Mutating a nanobody against a thioredoxin-like protein

The target is a thioredoxin-like protein from Flavobacterium, or possibly one domain of it. The nanobody sits against a helix and the loops beside it.

Target sequence: MKNMTLVLLFVATMPGYSQTWKTNLKDAFKEASVSGKEVLLFFSVSETCETCDQLEEKVFKSPAFRDFASENYILVKQDFNSGKSDNMEENLLIVEKYNKDGFFPLVVVINKNTKVLGQIGVYKNESPSEYVAKLQSFSKT

Starting nanobody: QVQLQESGGGLVQAGGSLRLSCAASGNTDSLRTAGWYRQAPGKEREFVAAIFGSGFTLYADSVKGRFTISRDNAKNTVYLQMNSLKPEDTAVYYCASFGTLYWGQGTQVTVSS

A model of the two together, with the target as the first chain:
């Protein structure tokens, strides 16, 4: 009697399924130009900016945001955590273009032609669906 | 058109303090996003600190808790207060303006043990 040992490779869904965040903005625009998607650029300072971390945990990790973002965005995170960025000088130049005032968090939606469509500043504890609704309003023009 | 002038460097004993200044002439917005880098002999230039237009600040891990960056908009000047200095802080310190891509000439900081 052969017992089939069922090796269930649990596809433990890696938490990154809908959370592929790029760190290189130029690569994101290259992908956006091919796919027709927009770029969502998130300025953060992880572990220093509490509201940045709350936005990420409450909204960006939510199913509502993940589903919406996978259809609409190439995601980019500019994380200035403790000066650990390998390209700090280049990243500070990106701040001068898309986050001139240097606020954290800041979320900027940019089309494939590098035009800013809208931005969301301070996180006010919006629900995931409320936050997605704000993002959707940028693309309805 | 924008000129950046560092000052305040010098020789100091370990555990001591220095305050570096970076004064900008010309455009009054030249230090909106500004920072300090340093370069020790035989090493690559490394990030030290940055200050943004909002006043938000960043620090390299190696200087956190010891260095403080600040800005005086009326004087168009950025400062680096350096406390609890260590011999490994010995370097030429450069001020940078990221809105204009200008760098200063640098000021030498030497920390003796």
């Amino acid at each position: 009697m052969k017992n089939m040992t069922l090796v269930l490779l649990f596809v433990a869904t890696m938490p990154g399924y809908s959370q592929t965040w790029k760190t290189n903005l130029k690569d994101a625009f290259k992908e956006a130009s091919v796919s027709g998607k927009e770029v969502l650029l998130f300025f953060s300072v992880s572990e220093t900016c509490e509201t940045c971390d709350q936005l990420e945990e409450k909204v960006f990790k939510s199913p509502a945001f993940r589903d919406f973002a996978s259809e609409n965005y190439i995601l980019v995170k500019q994380d200035f955590n403790s000066g650990k960025s390998d390209n700090m000088e280049e990243n500070l130049l990106i701040v001068e273009k898309y986050n001139k005032d240097g606020f954290f968090p800041l979320v900027v939606v940019i089309n494939k032609n590098t035009k800013v469509l809208g931005q969301i500043g301070v996180y006010k504890n919006e629900s995931p669906s409320e936050y997605v609704a704000k993002l959707q309003s940028f693309s309805k023009t | 058109q924008v000129q950046l002038q560092e000052s305040g460097g010098g020789l100091v004993q370990a555990g001591g303090s220095l305050r570096l200044s970076c004064a900008a002439s010309g455009n009054t917005d030249s230090l909106r996003t500004a920072g300090w880098y340093r370069q020790a002999p035989g090493k690559e230039r490394e990030f030290v600190a940055a200050i943004f237009g909002s006043g938000f600040t960043l620090y390299a891990d190696s200087v956190k808790g010891r260095f403080t960056i600040s800005r005086d908009n009326a004087k168009n000047t950025v400062y680096l207060q350096m406390n609890s200095l260590k011999p490994e802080d010995t370097a030429v310190y450069y001020c940078a303006s990221f809105g204009t891509l200008y760098w200063g000439q640098g000021t030498q900081v030497t920390v003796s043990s």

Residues are numbered sequentially along each chain, not by an antibody scheme. The target's helix offers greasy Met88, Leu92, Leu93 and Val95 alongside acidic Glu89 and Glu96. Its loops contribute Val45, Phe80, Ser82 to Ser85, and Lys100 to Phe104. All structures and binding outcomes here are computed predictions, not measurements. Each round mutates the nanobody and is compared with the best design so far.

The first round is Phe52Asp + Phe56Met, both in CDR2. Phe52 rests against the target's Leu92, Val95, Gly102 and Phe104, and Phe56 against its Val45 and Phe104. The pair is predicted to diminish binding sharply. No reliable bound arrangement emerges, plausibly because a charged aspartate suits this greasy surface poorly and the neighbouring ring disappears too.

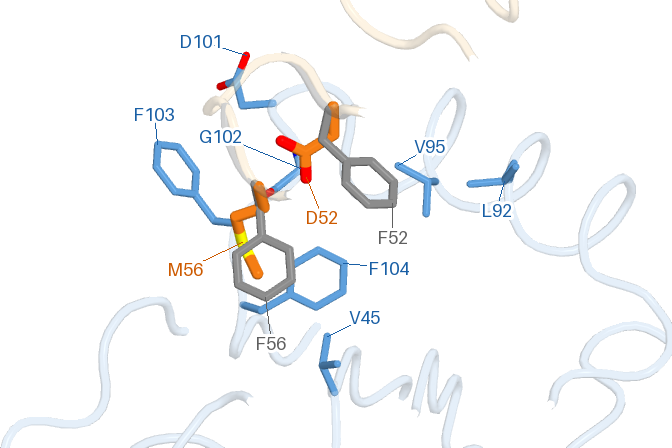
Phe52Asp + Phe56Met laid onto the earlier pose near target Val45, Leu92, Val95 and Phe104, with old side chains gray, new ones orange and target residues blue. Only one of the repeated predictions is pictured each time, with dashes for its possible hydrogen bonds; the description keeps to bonds found in a majority of the models.

Next comes Gly99Val in CDR3, where glycine only grazes the target's Glu96. This is predicted to boost binding, and Val99 is carried forward. Valine also just brushes Glu96, so direct contact explains little. Elsewhere, framework Arg45 gains a salt bridge to target Glu89, while the nanobody's Thr33 loses its backbone hydrogen bond to Glu96. Replacing a flexible glycine may steady the loop.

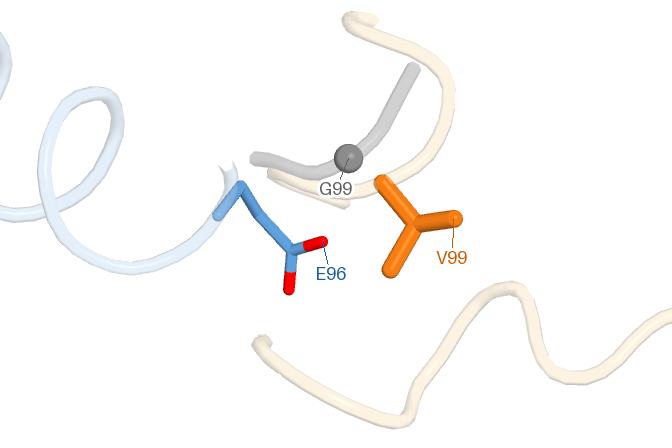
Gly99Val beside target Glu96.

Phe52Thr + Gly53Asp replaces the ring lying on target Leu92, Val95, Gly102 and Phe104, plus a CDR2 glycine that skims target Asp101. The change is predicted to be very harmful. The nanobody has no dependable placement. Threonine may cover too little greasy surface, and the new aspartate may repel Asp101.

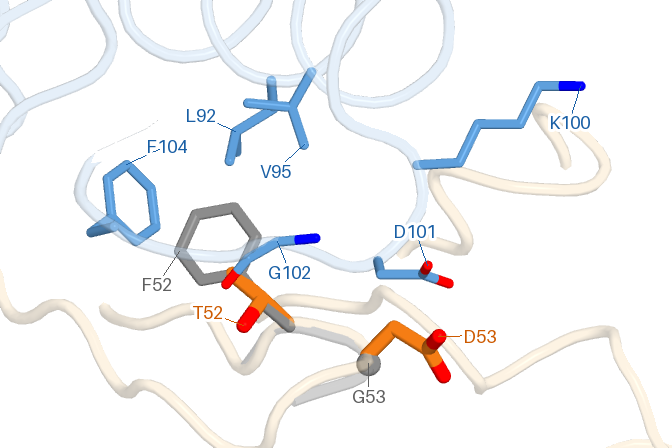
Phe52Thr + Gly53Asp laid onto the earlier pose near target Leu92, Val95, Asp101 and Phe104.

In Thr33Tyr + Phe52Leu, the same ring changes along with a CDR1 threonine that touches and hydrogen-bonds to target Glu96. Predicted binding is greatly diminished. The nanobody shifts, leaving Tyr33 in faint contact with Glu96 and Leu52 with target Val95. Tyrosine may be too bulky for the threonine's place, though this round cannot separate the mutations.

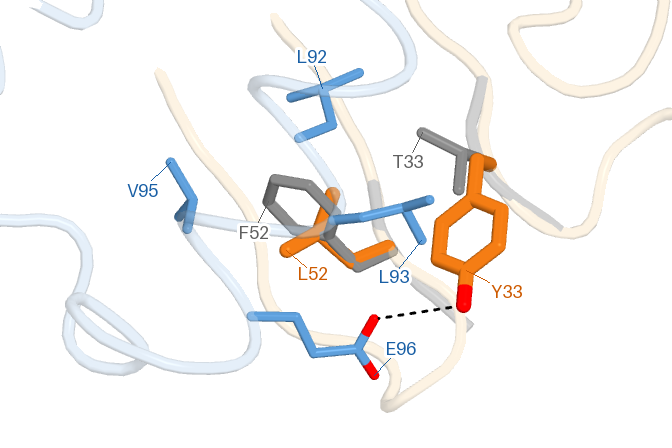
Thr33Tyr + Phe52Leu near target Leu92, Val95 and Glu96, with the old nanobody laid onto the new pose.

Arg32Leu + Phe56Trp follows. In CDR1, Arg32 forms a salt bridge with target Glu96 and hydrogen-bonds to the backbone of target Lys100, while Phe56 covers target Val45 and Phe104. Together they are predicted to diminish binding severely. Leu32 makes neither polar link, and Trp56 keeps Phe104 but trades Val45 for target Thr48 and Cys49. Lost charge pairing, an oversized ring, or both could be responsible.

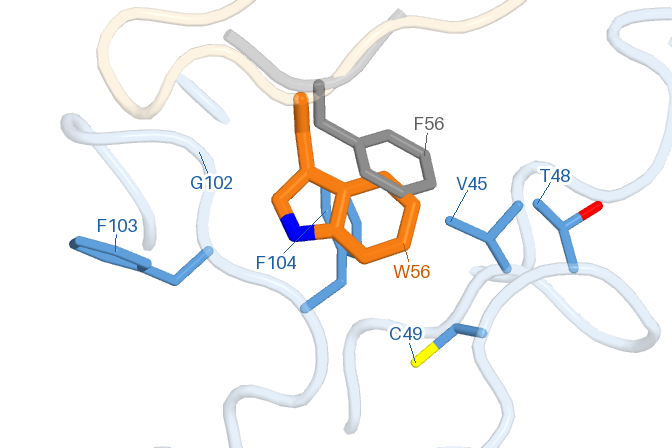
Phe56Trp among target Val45, Thr48, Cys49 and Phe104.

The next round is Thr28Ser + Phe52Leu. Thr28 in CDR1 has no lasting target contact, and Phe52 spans the patch from target Leu92 to Phe104. This is predicted to be helpful, and both mutations are kept. Ser28 makes no lasting contact either. Leu52 retains target Gly102 and Phe104, and the nanobody's Thr33 now reaches Leu92, although its Leu58 leaves target Val45. The gain has no clear explanation, but leucine is evidently acceptable here, which casts suspicion on Tyr33 in the earlier pairing.

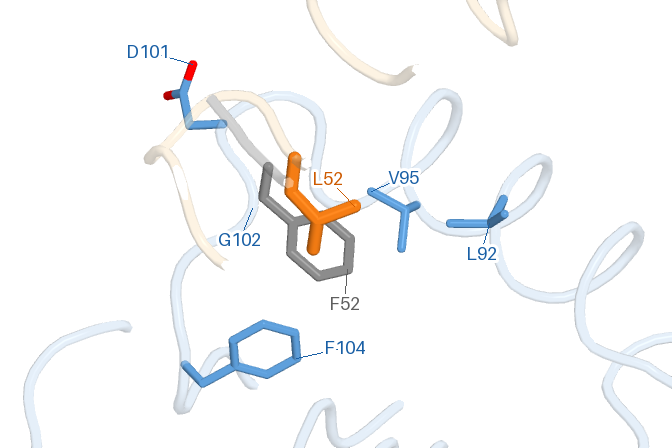
Phe52Leu near target Leu92, Val95, Gly102 and Phe104.

Phe56Ser + Phe98Tyr alters the ring on target Val45 and Phe104, and a CDR3 ring lying along the helix at Glu89, Leu92 and Leu93. The result is predicted to be strongly harmful. Ser56 merely brushes target Gly102, and Tyr98 keeps the leucines but loses Glu89. Uncovering the greasy loop surface is a likely cost, though the tyrosine may contribute.

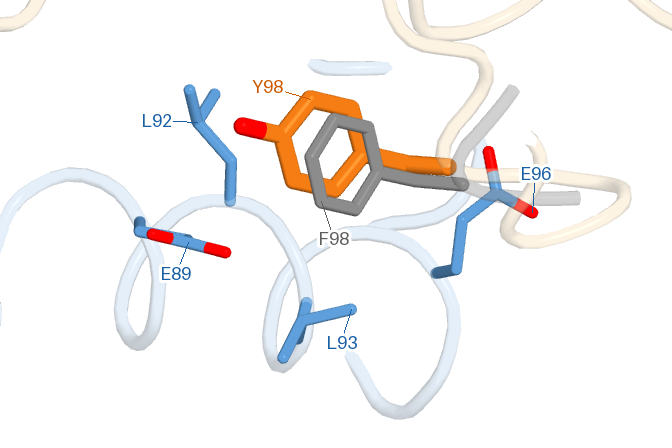
Phe98Tyr beside target Glu89, Leu92, Leu93 and Glu96.

Thr33His + Ser54Arg replaces two small polar residues. Thr33 touches target Leu92 and hydrogen-bonds to Glu96, while Ser54 in CDR2 touches target Phe103 and hydrogen-bonds to the backbone of Asp101 and Gly102. The pair is predicted to diminish binding greatly. His33 contacts Val95, Glu96 and Lys100, but its hydrogen bond goes to the Lys100 backbone instead. Arg54 keeps only Phe103. Larger side chains probably disrupt the short, precise hydrogen bonds these positions made.

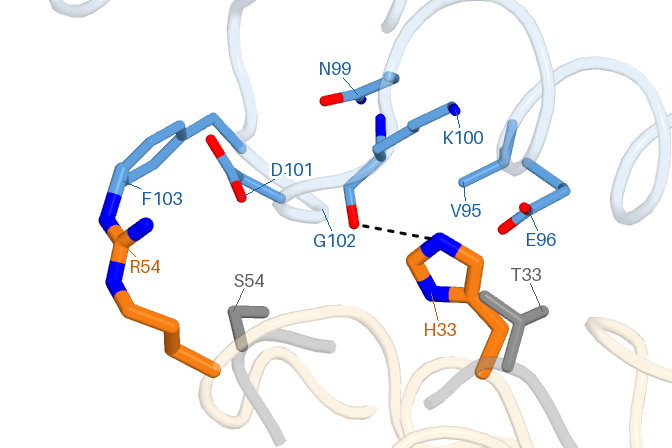
Thr33His + Ser54Arg beside target Val95, Glu96 and Lys100 to Phe103.

With Gly53Arg + Phe98Tyr, the glycine skimming target Lys100 and Asp101 changes together with the ring on the helix. The variant is predicted to be very harmful. Arg53 gains a salt bridge to Asp101, but Tyr98 again loses target Glu89, and the nanobody's Thr33 leaves target Leu92. An attractive charge pair is apparently not enough: the loop may need glycine's freedom, or the tyrosine hydroxyl may fit badly.

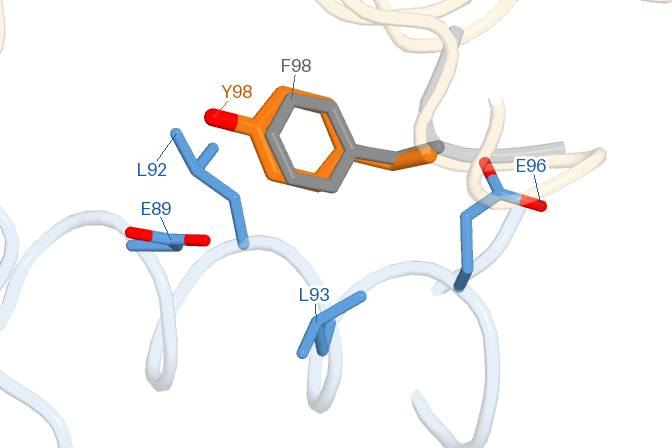
Phe98Tyr near target Glu89, Leu92 and Leu93.

Arg32Ala + Phe56Tyr changes the arginine paired with target Glu96 and the ring on target Val45 and Phe104. It is predicted to diminish binding. Tyr56 preserves the ring's contacts, whereas Ala32 has no steady partner and the nanobody's Thr33 loosens against the helix. New hydrogen bonds to the backbone of target Asp101 and Ser82 apparently do not compensate. The missing salt bridge seems the likelier cause.

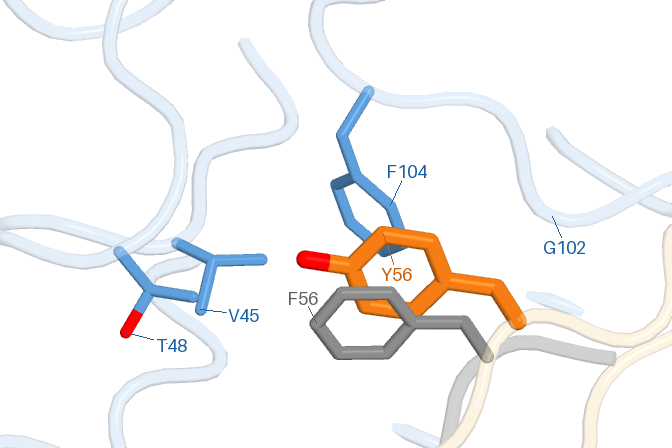
Phe56Tyr near target Val45, Thr48, Gly102 and Phe104.

Then comes Thr33Ser + Leu101Phe. Thr33 engages target Leu92 and Glu96, and Leu101 in CDR3 only grazes target Leu93. The prediction is that binding is much diminished. Phe101 settles against Leu93, but Ser33 loses the hydrogen bond, and the nanobody's Phe98 and Val99 give up helix contacts. Threonine's methyl group may help position its hydroxyl, or the new ring may crowd CDR3.

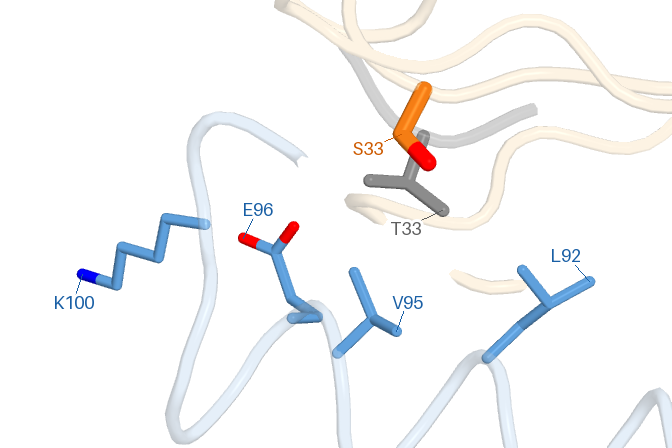
Thr33Ser near target Leu92, Val95, Glu96 and Lys100.

Phe98Ala, on its own, removes the ring lying against target Glu89, Leu92 and Leu93. It is predicted to be harmless, with no real gain, so the best design so far keeps Phe98. Alanine touches only Leu92. The ring seems to contribute less than its contacts suggest, and losing Glu89 is therefore a poor explanation for the Phe98Tyr outcomes.

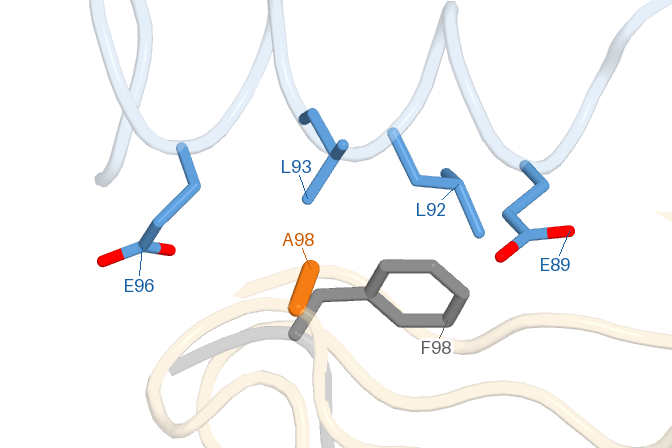
Phe98Ala beside target Glu89, Leu92, Leu93 and Glu96.

Arg32Ser + Phe56Met revisits the salt bridge to target Glu96 and the ring on target Val45 and Phe104. This combination is predicted to be highly harmful. Ser32 only skims Glu96, and Met56 holds Phe104 but not Val45. The milder decline with Arg32Ala + Phe56Tyr hints that a phenylalanine-like ring matters at position 56.

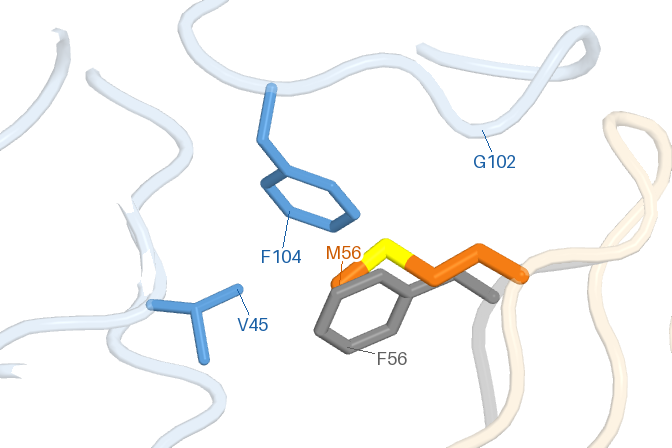
Phe56Met near target Val45, Gly102 and Phe104.

In Leu52Ala + Gly53Asp, the leucine rests on target Gly102 and Phe104, and the glycine lies lightly against target Lys100 and Asp101. The mutations are predicted to diminish binding steeply. The nanobody adopts a different pose, with Ala52 just reaching target Leu92 and Asp53 lacking a steady partner. Too little hydrophobic bulk and repulsion from Asp101 are both plausible causes.

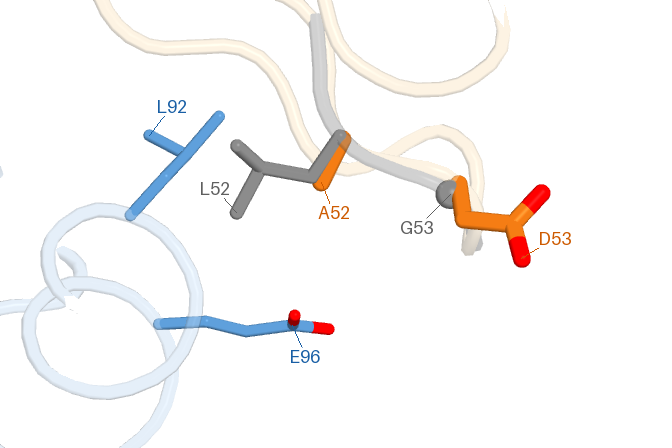
Leu52Ala + Gly53Asp with target Leu92 and Glu96, the old nanobody laid onto the new pose.

Leu52Phe + Tyr59Pro changes that leucine on target Gly102 and Phe104, along with a CDR2 tyrosine that has no lasting target contact. This is predicted to boost binding, and both mutations are carried forward. The restored ring reaches target Phe80, Leu92, Val95, Gly102 and Phe104. Pro59 only brushes target Gly83, but the nanobody's Leu58 now rests on that glycine and its Asp61 hydrogen-bonds to Gly83's backbone. Proline may reshape this stretch while the ring fills the patch, and neither can be credited alone.

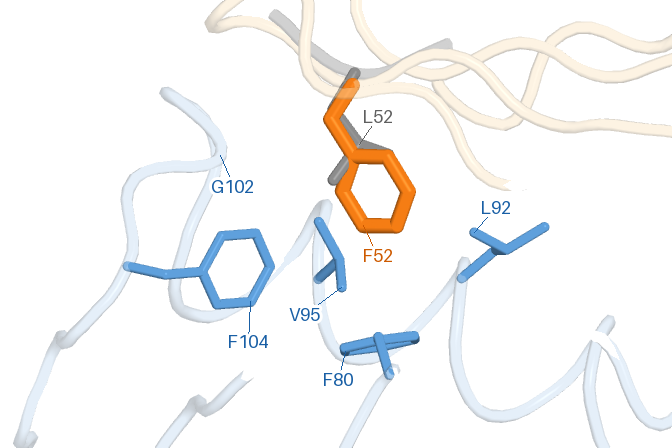
Leu52Phe among target Phe80, Leu92, Val95, Gly102 and Phe104.

Gly53Ala + Ser54Thr adds a methyl group at each position. Gly53 skims target Lys100 to Gly102, while Ser54 hydrogen-bonds to the backbone of Asp101 and Gly102 and touches Phe103. The pair is predicted to be harmful. Ala53 presses against Asp101, and Thr54 keeps the Gly102 bond but loses the backbone link to Asp101. The nanobody's Phe52 also leaves Gly102, suggesting that even slight bulk pries the loops apart.

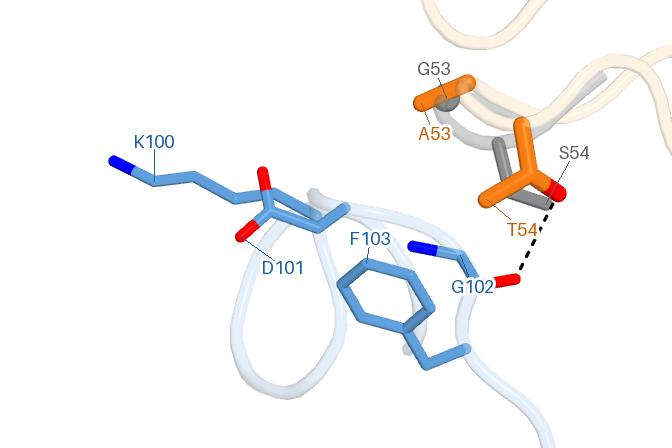
Gly53Ala + Ser54Thr beside target Lys100, Asp101, Gly102 and Phe103.

Phe98Ile + Val99Lys replaces the ring on target Glu89, Leu92 and Leu93 and the valine, which by now rests on target Glu96. The change is predicted to diminish binding heavily. Ile98 contacts Leu92, Leu93 and Glu96, while Lys99 hardly reaches Glu96 and forms no salt bridge. Since alanine was tolerated at position 98, the lysine or isoleucine's branched shape is a likelier cause than the missing ring.

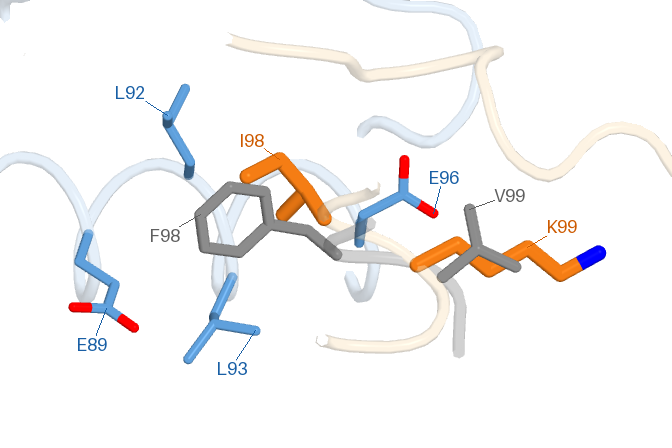
Phe98Ile + Val99Lys along target Glu89, Leu92, Leu93 and Glu96.

The best design overall carries Thr28Ser + Tyr59Pro + Gly99Val, with phenylalanine back at position 52. It is predicted to bind far better than the starting nanobody, with a confidently modelled interface.

Final nanobody: QVQLQESGGGLVQAGGSLRLSCAASGNSDSLRTAGWYRQAPGKEREFVAAIFGSGFTLPADSVKGRFTISRDNAKNTVYLQMNSLKPEDTAVYYCASFVTLYWGQGTQVTVSS

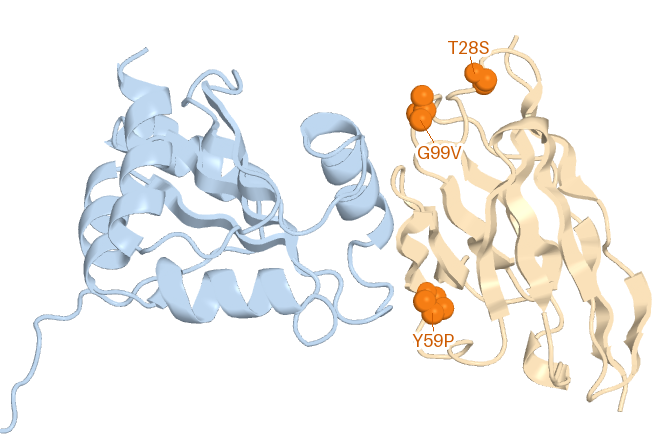
The final complex, with the target pale blue, the nanobody pale orange and side chains that differ from the start as orange spheres.

Against this target, the predictions favor a hydrophobic CDR2 over the surface formed by Val45, Phe80, Leu92, Val95 and Phe104. That means phenylalanine or leucine at nanobody position 52, phenylalanine at 56, and compact Gly53 and Ser54 against the backbone of the target's Asp101 and Gly102. On the helix, they favor the nanobody's Arg32 and Thr33 as polar partners for Glu96, with Val99 alongside and Arg45 paired with Glu89. Pro59 accompanies a useful-looking approach of nanobody Leu58 and Asp61 to target Gly83, while the ring at position 98 appears dispensable.

The predictions argue against small or charged residues at nanobody position 52, added bulk at 53 and 54, replacing Thr33 or Phe56, and giving up the Arg32 salt bridge. These cautions all come from paired mutations, so they are less certain for any single position than for the combinations tried.